Biochemist: The target is the HTH iclR-type domain-containing protein: MSSEDKYTSEQVQRVLRVLLALAGNEFRGMLLKEVATAADCTESNALRALENLRTAGLAERNTHDDKRWQLGPRLVQVAFAFDSALQRAQRDLDERRQRFTRNPN
The starting design, an 86-residue minibinder, is the first baseline: SESEEEEIAELQKEVKKALKELMKIVKKLIKKFEEEGDDKSIDTFKRLLRMLERMESKVDQVEDKEVLEAAEEFVEILMKLLKEVN

A model of the two together, with the target as the first chain:
């Protein structure tokens, strides 16, 4: 693997780790420092990955706390519909939400 | 309607096909990184693979056209990203 290919691979993998981290923390969103820790990279590199994801519509700033980042709204819909690993990470809050968001109609 | 049901079934089929294709790419990357001894990359791609496998297992239960379209777009974005890792 050439050094250019290695650099590109590291950038893509960082974006993937950031995406996976956001998928596990959509309730409150994540602070930049928390994203960097979860993605095992610097805050500067985490921010660059988040901005790339935001441009692609895959991430956004939290509407209630603009210091926090979360999955873009379309990805949140996919995560809930497909019962992904994201759903398992939300279990503590899901018990509460099941009581309020379930509509028996 | 019959037409909407046909569209949803076609979208489900397309999403499953795209997921299987992406999982094939991810499995090849895991094997590559295992040969290189790159534990961090192996962990990252195994986490991704688990997510994709769960999505594939649930596709037939998803009947929301907009969700299926979003899932297909997500899979296509990931495939484009991963072509740069190869």
């Amino acid at each position: 693997m050439s050094s250019e290919d290695k650099y590109t691979s590291e950038q893509v993998q960082r974006v993937l780790r950031v995406l996976l981290a956001l998928a596990g923390n959509e309730f409150r969103g994540m602070l930049l420092k928390e994203v960097a820790t979860a993605a095992d990279c610097t805050e500067s590199n985490a921010l660059r990955a988040l901005e790339n994801l935001r441009t692609a519509g895959l991430a956004e700033r939290n509407t209630h706390d603009d210091k926090r980042w979360q999955l873009g709204p379309r990805l949140v819909q996919v995560a809930f519909a497909f019962d992904s690993a994201l759903q398992r990470a939300q279990r503590d809050l899901d018990e509460r939400r099941q009581r309020f968001t379930r509509n028996p109609n | 309607s019959e037409s909407e049901e046909e569209e949803i079934a076609e979208l489900q089929k397309e999403v499953k096909k795209a997921l299987k294709e992406l999982m094939k790419i991810v499995k090849k990357l895991i094997k590559k990184f295992e040969e290189e001894g790159d534990d961090k990359s192996i962990d990252t791609f195994k986490r991704l693979l688990r997510m994709l496998e769960r999505m594939e297992s649930k596709v037939d239960q998803v009947e929301d056209k907009e969700v299926l379209e979003a899932a297909e777009e997500f899979v296509e974005i990931l495939m484009k990203l991963l072509k740069e890792v190869n």
Structures and binding outcomes here all come from computation; none has been measured in an assay.

First trial: p.Arg47Leu, p.Val67Leu, p.Glu73Lys and p.Leu78Asn. On binder helix 2, Arg47 lies against target Leu20. On helix 3, Val67 nestles among target Val78, Ala81 and Phe82, Glu73 forms a salt bridge with target Arg74, and Leu78 just reaches target Leu16 and Leu19. Assuming this variant were built, would it beat the baseline at binding the target?

Structural biologist: Most likely not; it is predicted to fall far short. The model finds no reliable placement, so the new contacts can't be read. One plausible factor is Lys73, which would put a positive charge near Arg74, but four mutations came together.

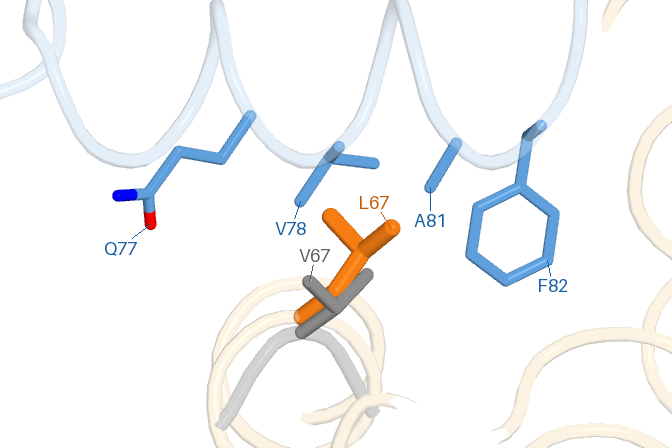
Close-up of p.Val67Leu, with the old side chain in gray, the new one in orange and target residues Gln77, Val78, Ala81 and Phe82 in blue, the variant laid onto the earlier design's pose. In every panel, a dashed line is a polar contact in that particular model; the text goes by what most predictions agree on, which may be fewer bonds.

Biochemist: Next, on the same baseline: p.Lys40Arg, p.Arg47Gln, p.Arg54Lys and p.Glu69Lys. Helix 2's Lys40 has a salt bridge with target Asp40 and a hydrogen bond to its backbone, close to target Arg17. Arg47 lies on target Leu20, Arg54 grazes target Asp83, and helix 3's Glu69 grazes target Arg74. For my report, what is the expected effect on binding?

Structural biologist: Expected to have next to none, so the baseline stays. Arg40 keeps both bonds to Asp40, Gln47 still covers Leu20, and Lys54 gains a salt bridge with Asp83. The likely reason for the tie is that position 40 keeps its positive charge.

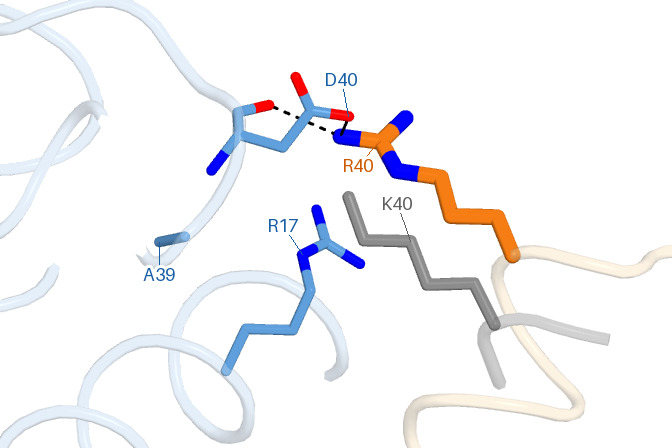
Close-up of p.Lys40Arg with target residues Arg17, Ala39 and Asp40.

Biochemist: Now p.Gln61Tyr and p.Glu84Lys. Gln61, at the end of helix 2, has no steady contact with the target; Glu84, at the end of helix 3, only brushes target Thr8 and Val12. A basic question: what does this pair do to affinity for the target?

Structural biologist: It is predicted to raise it, so both mutations carry forward. Tyr61 now covers target Ala85 and Ala89, and Lys84 rests on Thr8 and Val12. Tyrosine's larger, aromatic surface probably helps beside those alanines, though the pair isn't separated.

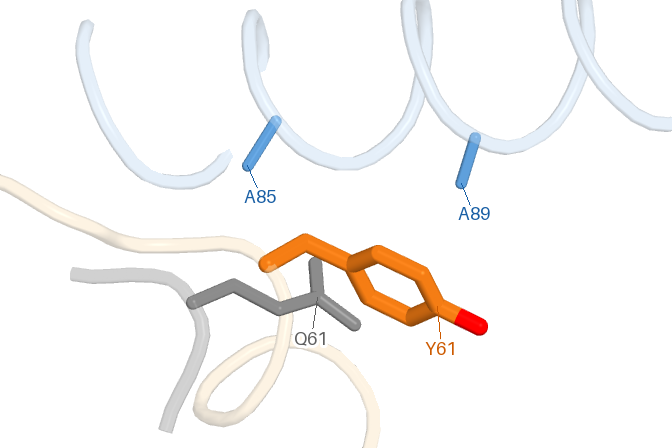
Close-up of p.Gln61Tyr with target residues Ala85 and Ala89.

Biochemist: On that new baseline, p.Glu66Ile and p.Glu73Tyr, both on helix 3. Glu66 is at the edge of target Arg74's reach, and Glu73 holds the salt bridge with that same arginine. Would this variant outcompete the baseline for the target?

Structural biologist: No, plausibly it would lose by a wide margin, on the prediction. No dependable pose emerges, so new contacts are unknown. Both mutations remove a negative charge near Arg74, which may matter.

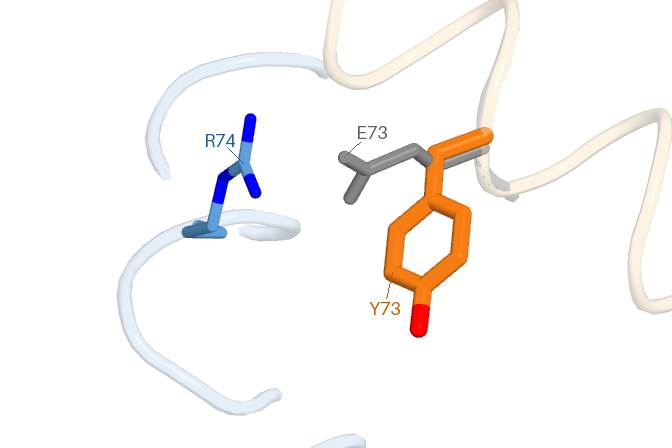
Close-up of p.Glu73Tyr with target residue Arg74, the variant laid onto the earlier design's pose.

Biochemist: Then p.Leu81Ile and p.Leu82Glu, near the end of helix 3. Leu81 lightly meets target Val12, and Leu82 lightly meets target Leu16. Does the pair favour binding or disfavour it?

Structural biologist: It is predicted to disfavour it, and the baseline stands. Ile81 sits more firmly on Val12, but Glu82 has no steady contact. A charged side chain probably suits the surroundings of Leu16 less well than an oily one.

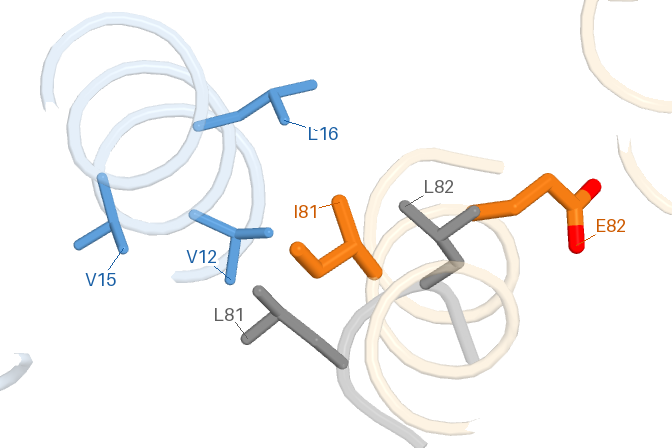
Close-up of p.Leu81Ile and p.Leu82Glu with target residues Val12, Val15 and Leu16.

Biochemist: Next, p.Phe33Glu with p.Lys40Arg. Phe33, on helix 1, skims target Gln13; Lys40 again bonds to target Asp40, close to Arg17. Assuming this variant were built, would it beat the baseline?

Structural biologist: Most likely, yes, according to the model, and both mutations carry forward. Glu33 still only skims Gln13. Arg40 keeps its bonds to Asp40 and also lies along Arg17, while Thr44 newly meets Leu16. Contacts alone don't explain the gain; p.Lys40Arg made no clear difference in its earlier group.

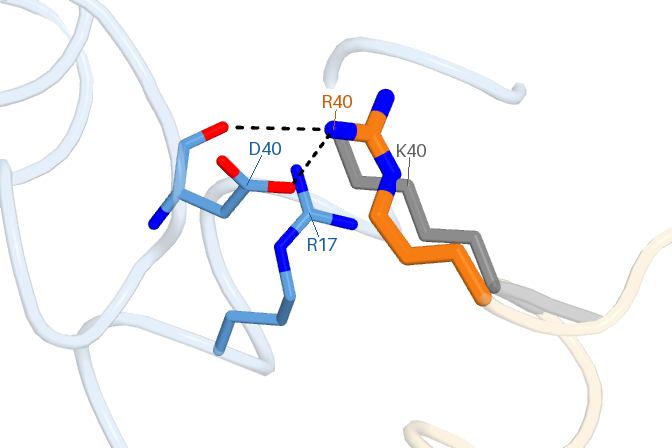
Close-up of p.Lys40Arg with target residues Arg17 and Asp40.

Biochemist: Now p.Ser41Asp, p.Tyr61Ser, p.Glu66Asp and p.Leu81Met. Ser41, on helix 2, hydrogen-bonds to target Gln13. Tyr61 covers target Ala85 and Ala89, and its backbone bonds to target Arg88. Glu66 grazes Arg74 and Gln77, and Leu81 sits on Val12. What is the expected effect on binding?

Structural biologist: Expected to diminish it greatly, so the baseline is kept. Ser61 loses every steady contact, Asp41 lies against Gln13 without the hydrogen bond, and Met81 shifts from Val12 to Val15. Serine is probably too small to replace tyrosine's coverage, but the other three changes could contribute.

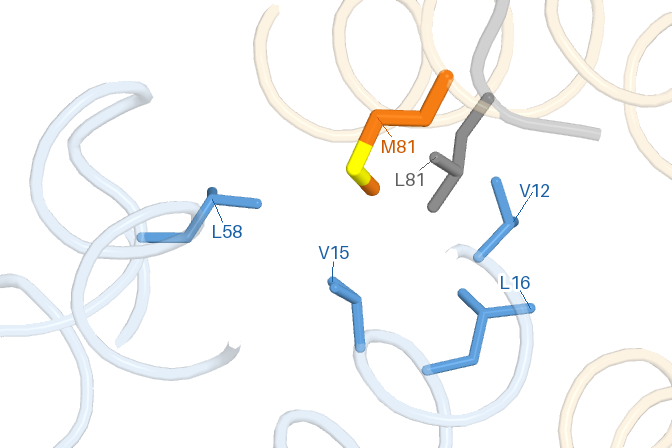
Close-up of p.Leu81Met with target residues Val12, Val15, Leu16 and Leu58.

Biochemist: Next come p.Glu63Met, p.Glu69Tyr, p.Ala70Gln and p.Val85Ala. Glu63, in the loop after helix 2, grazes target Arg88. Glu69 and Ala70, on helix 3, graze Arg74, and Ala70 also nears Val78. Val85, in the final loop, covers target Ser9 and Val12. What does this set do to affinity?

Structural biologist: It is predicted to reduce it; nothing carries over. Gln70 gains a hydrogen bond to Gln77 and rests on Arg74, but Met63 and Tyr69 find no steady partner. Ala85 touches Thr8 instead of Ser9 and Val12, perhaps because its side chain is smaller.

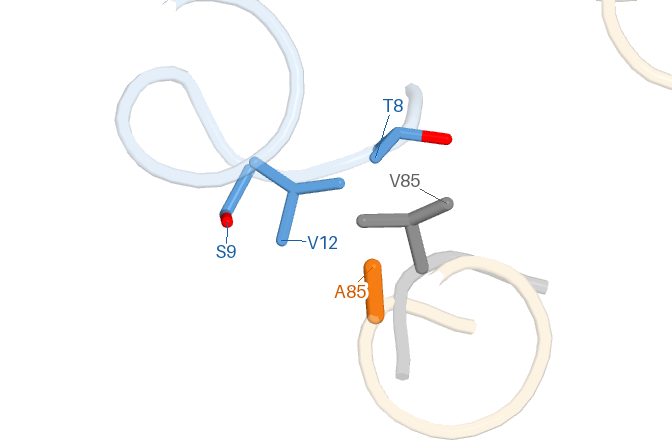
Close-up of p.Val85Ala with target residues Thr8, Ser9 and Val12.

Biochemist: Then p.Lys58Trp and p.Leu78Asp. Lys58, on helix 2, lies on target Phe82; Leu78, on helix 3, slightly touches target Leu16 and Leu19. Would this variant outcompete the baseline?

Structural biologist: No, plausibly it would lose heavily, as modelled. Trp58 moves to Leu86 and Ala89, while binder Val59, Val67 and Ala71 all lose Phe82. Tryptophan's bulk may disturb that cluster; a charge at 78, near two leucines, may also hurt.

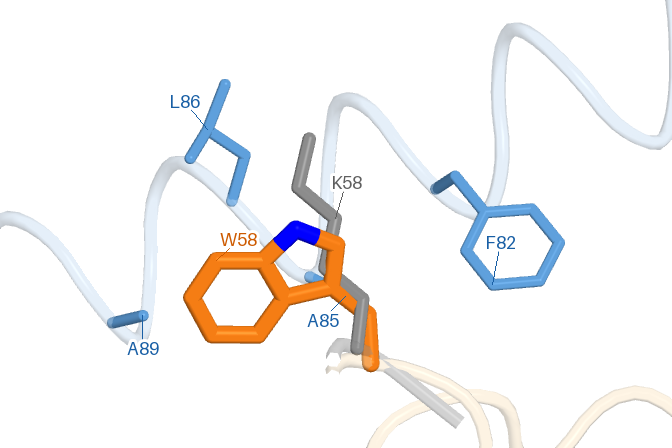
Close-up of p.Lys58Trp with target residues Phe82, Ala85, Leu86 and Ala89.

Biochemist: On the unchanged baseline, p.Arg40Leu, p.Arg47Phe, p.Glu73Asp and p.Leu82Glu. Arg40 bonds to target Asp40, Arg47 covers Leu20, Glu73 pairs with Arg74, and Leu82 is within light touch of Val12 and Leu16. Do these favour binding or disfavour it?

Structural biologist: They are predicted to disfavour it strongly. The model can't place the variant reliably, so no new contacts can be described. Leucine has no charge with which to pair with Asp40, a likely handicap, though the blame can't be divided among the four.

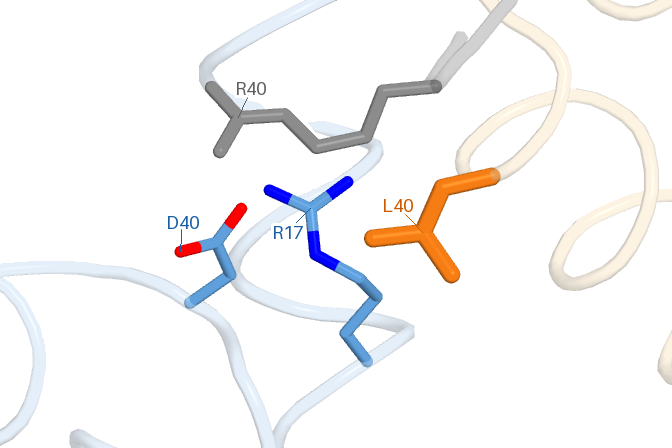
Close-up of p.Arg40Leu with target residues Arg17 and Asp40.

Biochemist: Now p.Val67Ile and p.Glu69Arg on helix 3. Val67 sits against target Val78, Ala81 and Phe82; Glu69 is on the fringe of Arg74. Would this variant beat the baseline?

Structural biologist: Probably not; the prediction has them about even, so the baseline stays. Ile67 keeps its three partners and adds Gln77, while Arg69 remains on the fringe. The swap at 67 is probably mild because one oily side chain replaces another.

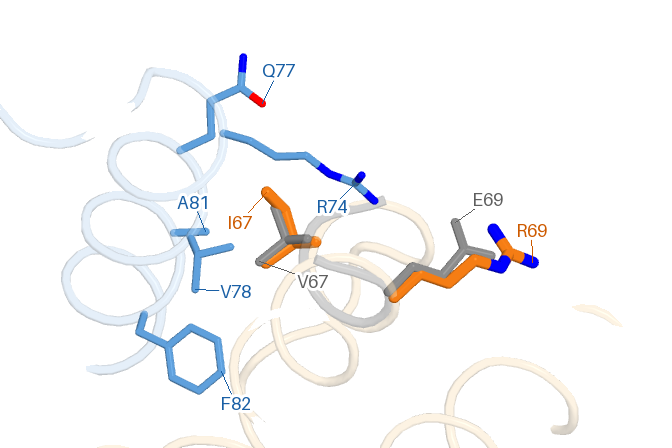
Close-up of p.Val67Ile and p.Glu69Arg with target residues Arg74, Gln77, Val78, Ala81 and Phe82.

Biochemist: Next, p.Ser41Gly, p.Leu48Val, p.Lys58Ala and p.Glu72Lys. On helix 2, Ser41 hydrogen-bonds to target Gln13, Leu48 covers Leu16, and Lys58 lies on Phe82. Glu72, on helix 3, has no steady contact. What is the expected effect on binding?

Structural biologist: Expected to enhance it, so all four carry forward. Gly41 loses the hydrogen bond, Val48 still covers Leu16, and Lys72 stays free of the target. Ala58 now meets Ala85 and Leu86, Arg54 also reaches Leu86, and Glu33 gains a hydrogen bond to Ser9. A small, uncharged residue at 58 probably fits this oily patch, but no single mutation is isolated.

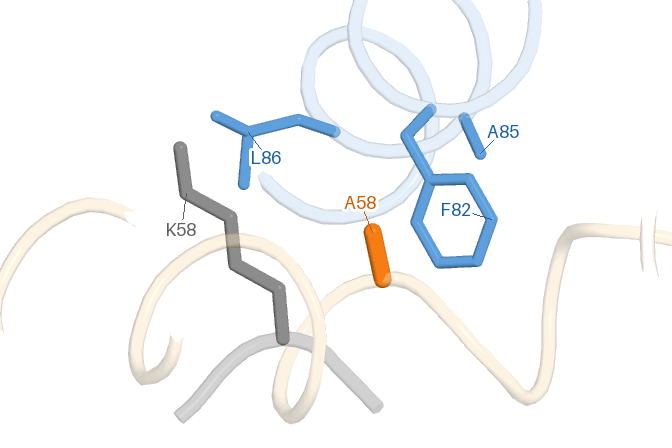
Close-up of p.Lys58Ala with target residues Phe82, Ala85 and Leu86.

Biochemist: On that baseline, p.Gly41Phe and p.Phe45His, both on helix 2. Gly41 is barely within reach of target Gln13, while Phe45 covers Gln13 and Leu16. What does the pair do to affinity?

Structural biologist: It is predicted to reduce it sharply. Phe41 gains Thr8 and Gln13, and His45 hydrogen-bonds to Gln13 but loses Leu16. Glu33 also loses Ser9, and Arg40 no longer lies along Arg17. Histidine, being more polar, is probably a poorer partner for Leu16.

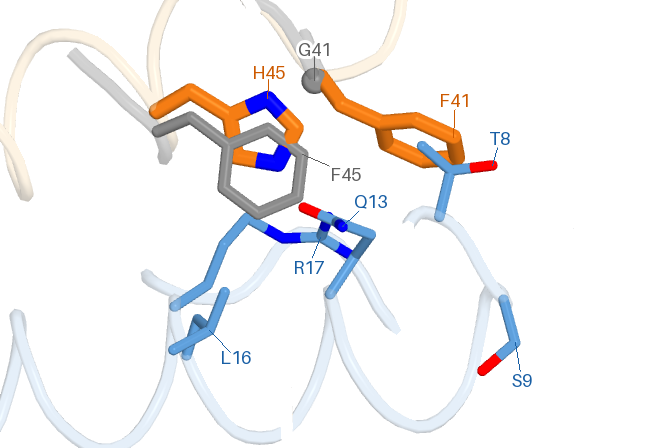
Close-up of p.Gly41Phe and p.Phe45His with target residues Thr8, Ser9, Gln13, Leu16 and Arg17.

Biochemist: Then p.Gly41His and p.Ala71Tyr. Gly41 is again just near target Gln13; Ala71, on helix 3, sits against Val78 and Phe82. Would this variant outcompete the baseline?

Structural biologist: No, plausibly it would be far weaker, on the prediction. His41 gains a hydrogen bond to Glu10 and lies on Gln13, yet Tyr71 loses Phe82. So does Met55, and Glu33 loses Ser9. The much larger side chain at 71 may crowd the area around Phe82.

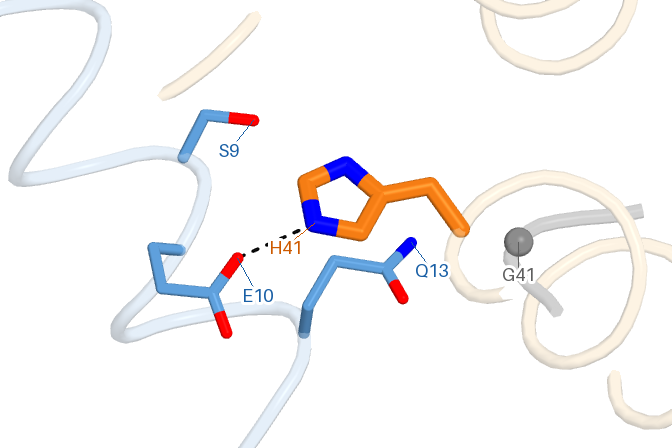
Close-up of p.Gly41His with target residues Ser9, Glu10 and Gln13.

Biochemist: Now p.Val62Tyr and p.Glu73Arg. Val62, in the loop after helix 2, rests on target Phe82; Glu73 has its salt bridge with Arg74. Does the pair favour binding or disfavour it?

Structural biologist: It is predicted to disfavour it strongly. Tyr62 moves from Phe82 to Ala81, and Ala58 and Arg54 lose Leu86. Arg73 now lies against Arg74, where like charges probably repel, though the change at 62 may share the blame.

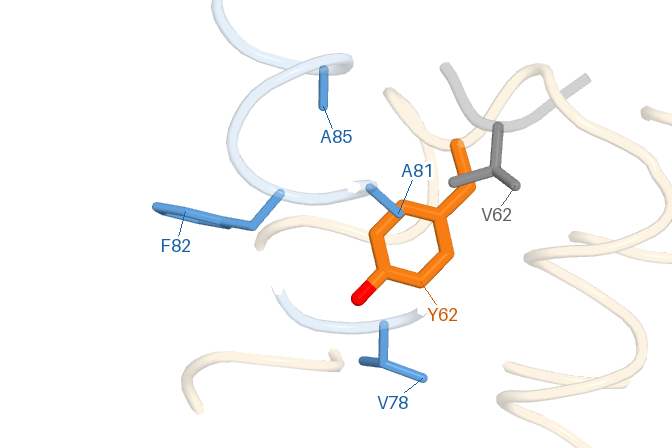
Close-up of p.Val62Tyr with target residues Val78, Ala81, Phe82 and Ala85.

Biochemist: Next, p.Gly41Ile, p.Tyr61Glu, p.Phe74Ile and p.Val85Gln. Gly41 is near Gln13. Tyr61 spans target Ala85, Arg88, Ala89 and Asp92, with hydrogen bonds to Arg88, through its backbone, and to Asp92. Phe74, on helix 3, covers Leu19, Leu58 and Leu75; Val85 covers Ser9 and Val12. Would this variant beat the baseline?

Structural biologist: Probably not; it is predicted to fall far short. Ile41 lies on Gln13, Ile74 loses Leu19 but gains Arg74 and Val78, and Gln85 has no steady contact. Glu61 keeps the alanines but loses its bond to Asp92, where two negative charges now probably repel. Four changes share the result.

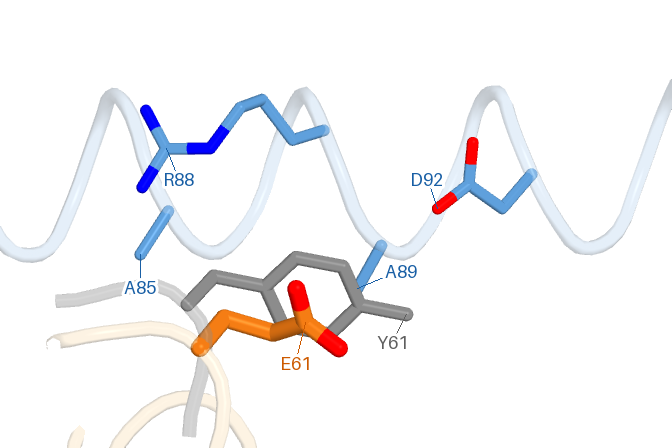
Close-up of p.Tyr61Glu with target residues Ala85, Arg88, Ala89 and Asp92.

Biochemist: Then p.Arg40Thr and p.Met55Glu on helix 2. Arg40 bonds to target Asp40 and lies along Arg17; Met55 covers Phe82. What is the expected effect on binding?

Structural biologist: Expected to diminish it greatly. Thr40 loses Asp40 and only nears Gln13, while Glu55 still touches Phe82. Losing the positive charge opposite Asp40 is a likely cause, and a charged residue against Phe82 may be another.

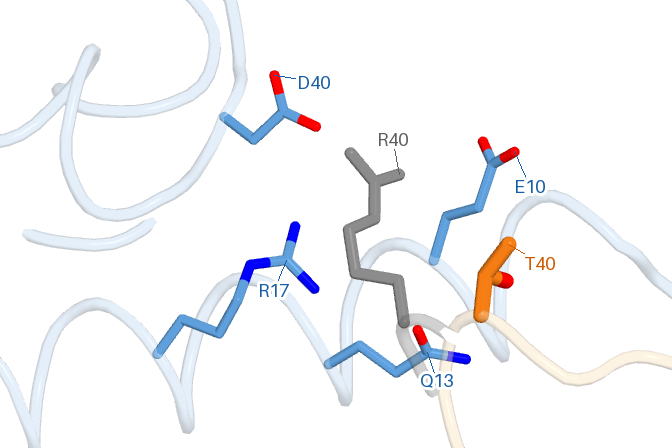
Close-up of p.Arg40Thr with target residues Glu10, Gln13, Arg17 and Asp40.

Biochemist: Now p.Arg54His and p.Val62Arg. Arg54, on helix 2, lies on target Leu86, and Val62 rests on Phe82. What does this pair do to affinity?

Structural biologist: It is predicted to reduce it markedly. His54 loses steady contact. Arg62 keeps Phe82, and adds Ala81 and a hydrogen bond to its backbone, but Tyr61 loses Ala85 and its backbone bond to Arg88. A charged side chain probably suits this oily spot less than valine, though the two changes aren't separated.

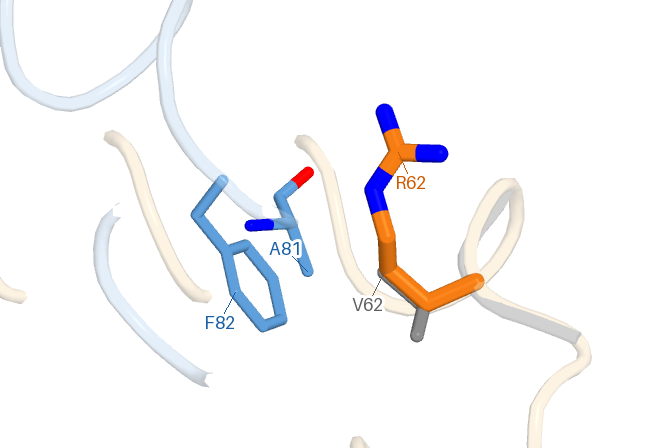
Close-up of p.Val62Arg with target residues Ala81 and Phe82, the old binder laid onto the new pose.

Biochemist: That was the last trial. Which design is the overall best?

Structural biologist: The baseline set by the p.Ser41Gly, p.Leu48Val, p.Lys58Ala and p.Glu72Lys trial. It also carries p.Gln61Tyr, p.Glu84Lys, p.Phe33Glu and p.Lys40Arg, and is predicted to bind far better than the starting design. Its sequence is: SESEEEEIAELQKEVKKALKELMKIVKKLIKKEEEEGDDRGIDTFKRVLRMLERMESAVDYVEDKEVLEAAKEFVEILMKLLKKVN

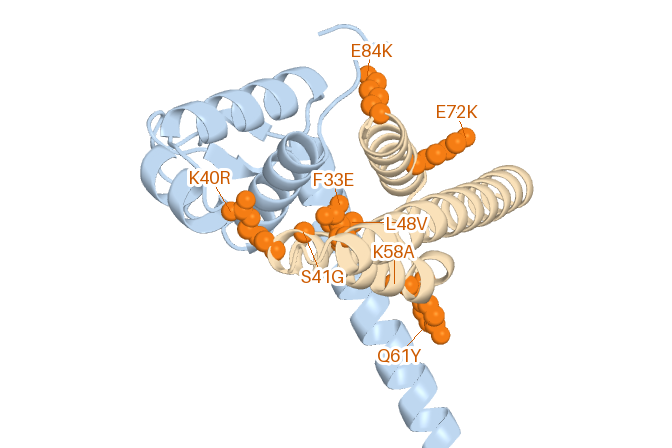
The whole final complex, target in pale blue and binder in pale orange, with the side chains that differ from the start shown as orange spheres.

Biochemist: So what does this target want from a binder?

Structural biologist: The predictions favor an oily core flanked by well-placed charges. Phe45 and Val48 cover target Leu16; Met55, Val59, Val62, Val67 and Ala71 gather around Phe82; Phe74 and Ile77 reach Leu58; Leu81 and Val85 meet Val12. Isoleucine at 67 looks equally good, but polar, charged or much bulkier replacements in this core appear only in losing groups.

Position 58 seems to want something small, and 61 a tyrosine: serine and glutamate there both came in heavy losses. At 40, keep a positive charge for target Asp40; lysine and arginine both serve. At 73, keep glutamate facing target Arg74. Lysine, arginine and tyrosine all came in losing groups, and so did aspartate, so negative charge alone may not be enough. Leave 41 as glycine, since phenylalanine, histidine and isoleucine each accompanied a large loss.

Most of these mutations were tried in company, so treat each lesson as a lead to test singly, not a settled rule.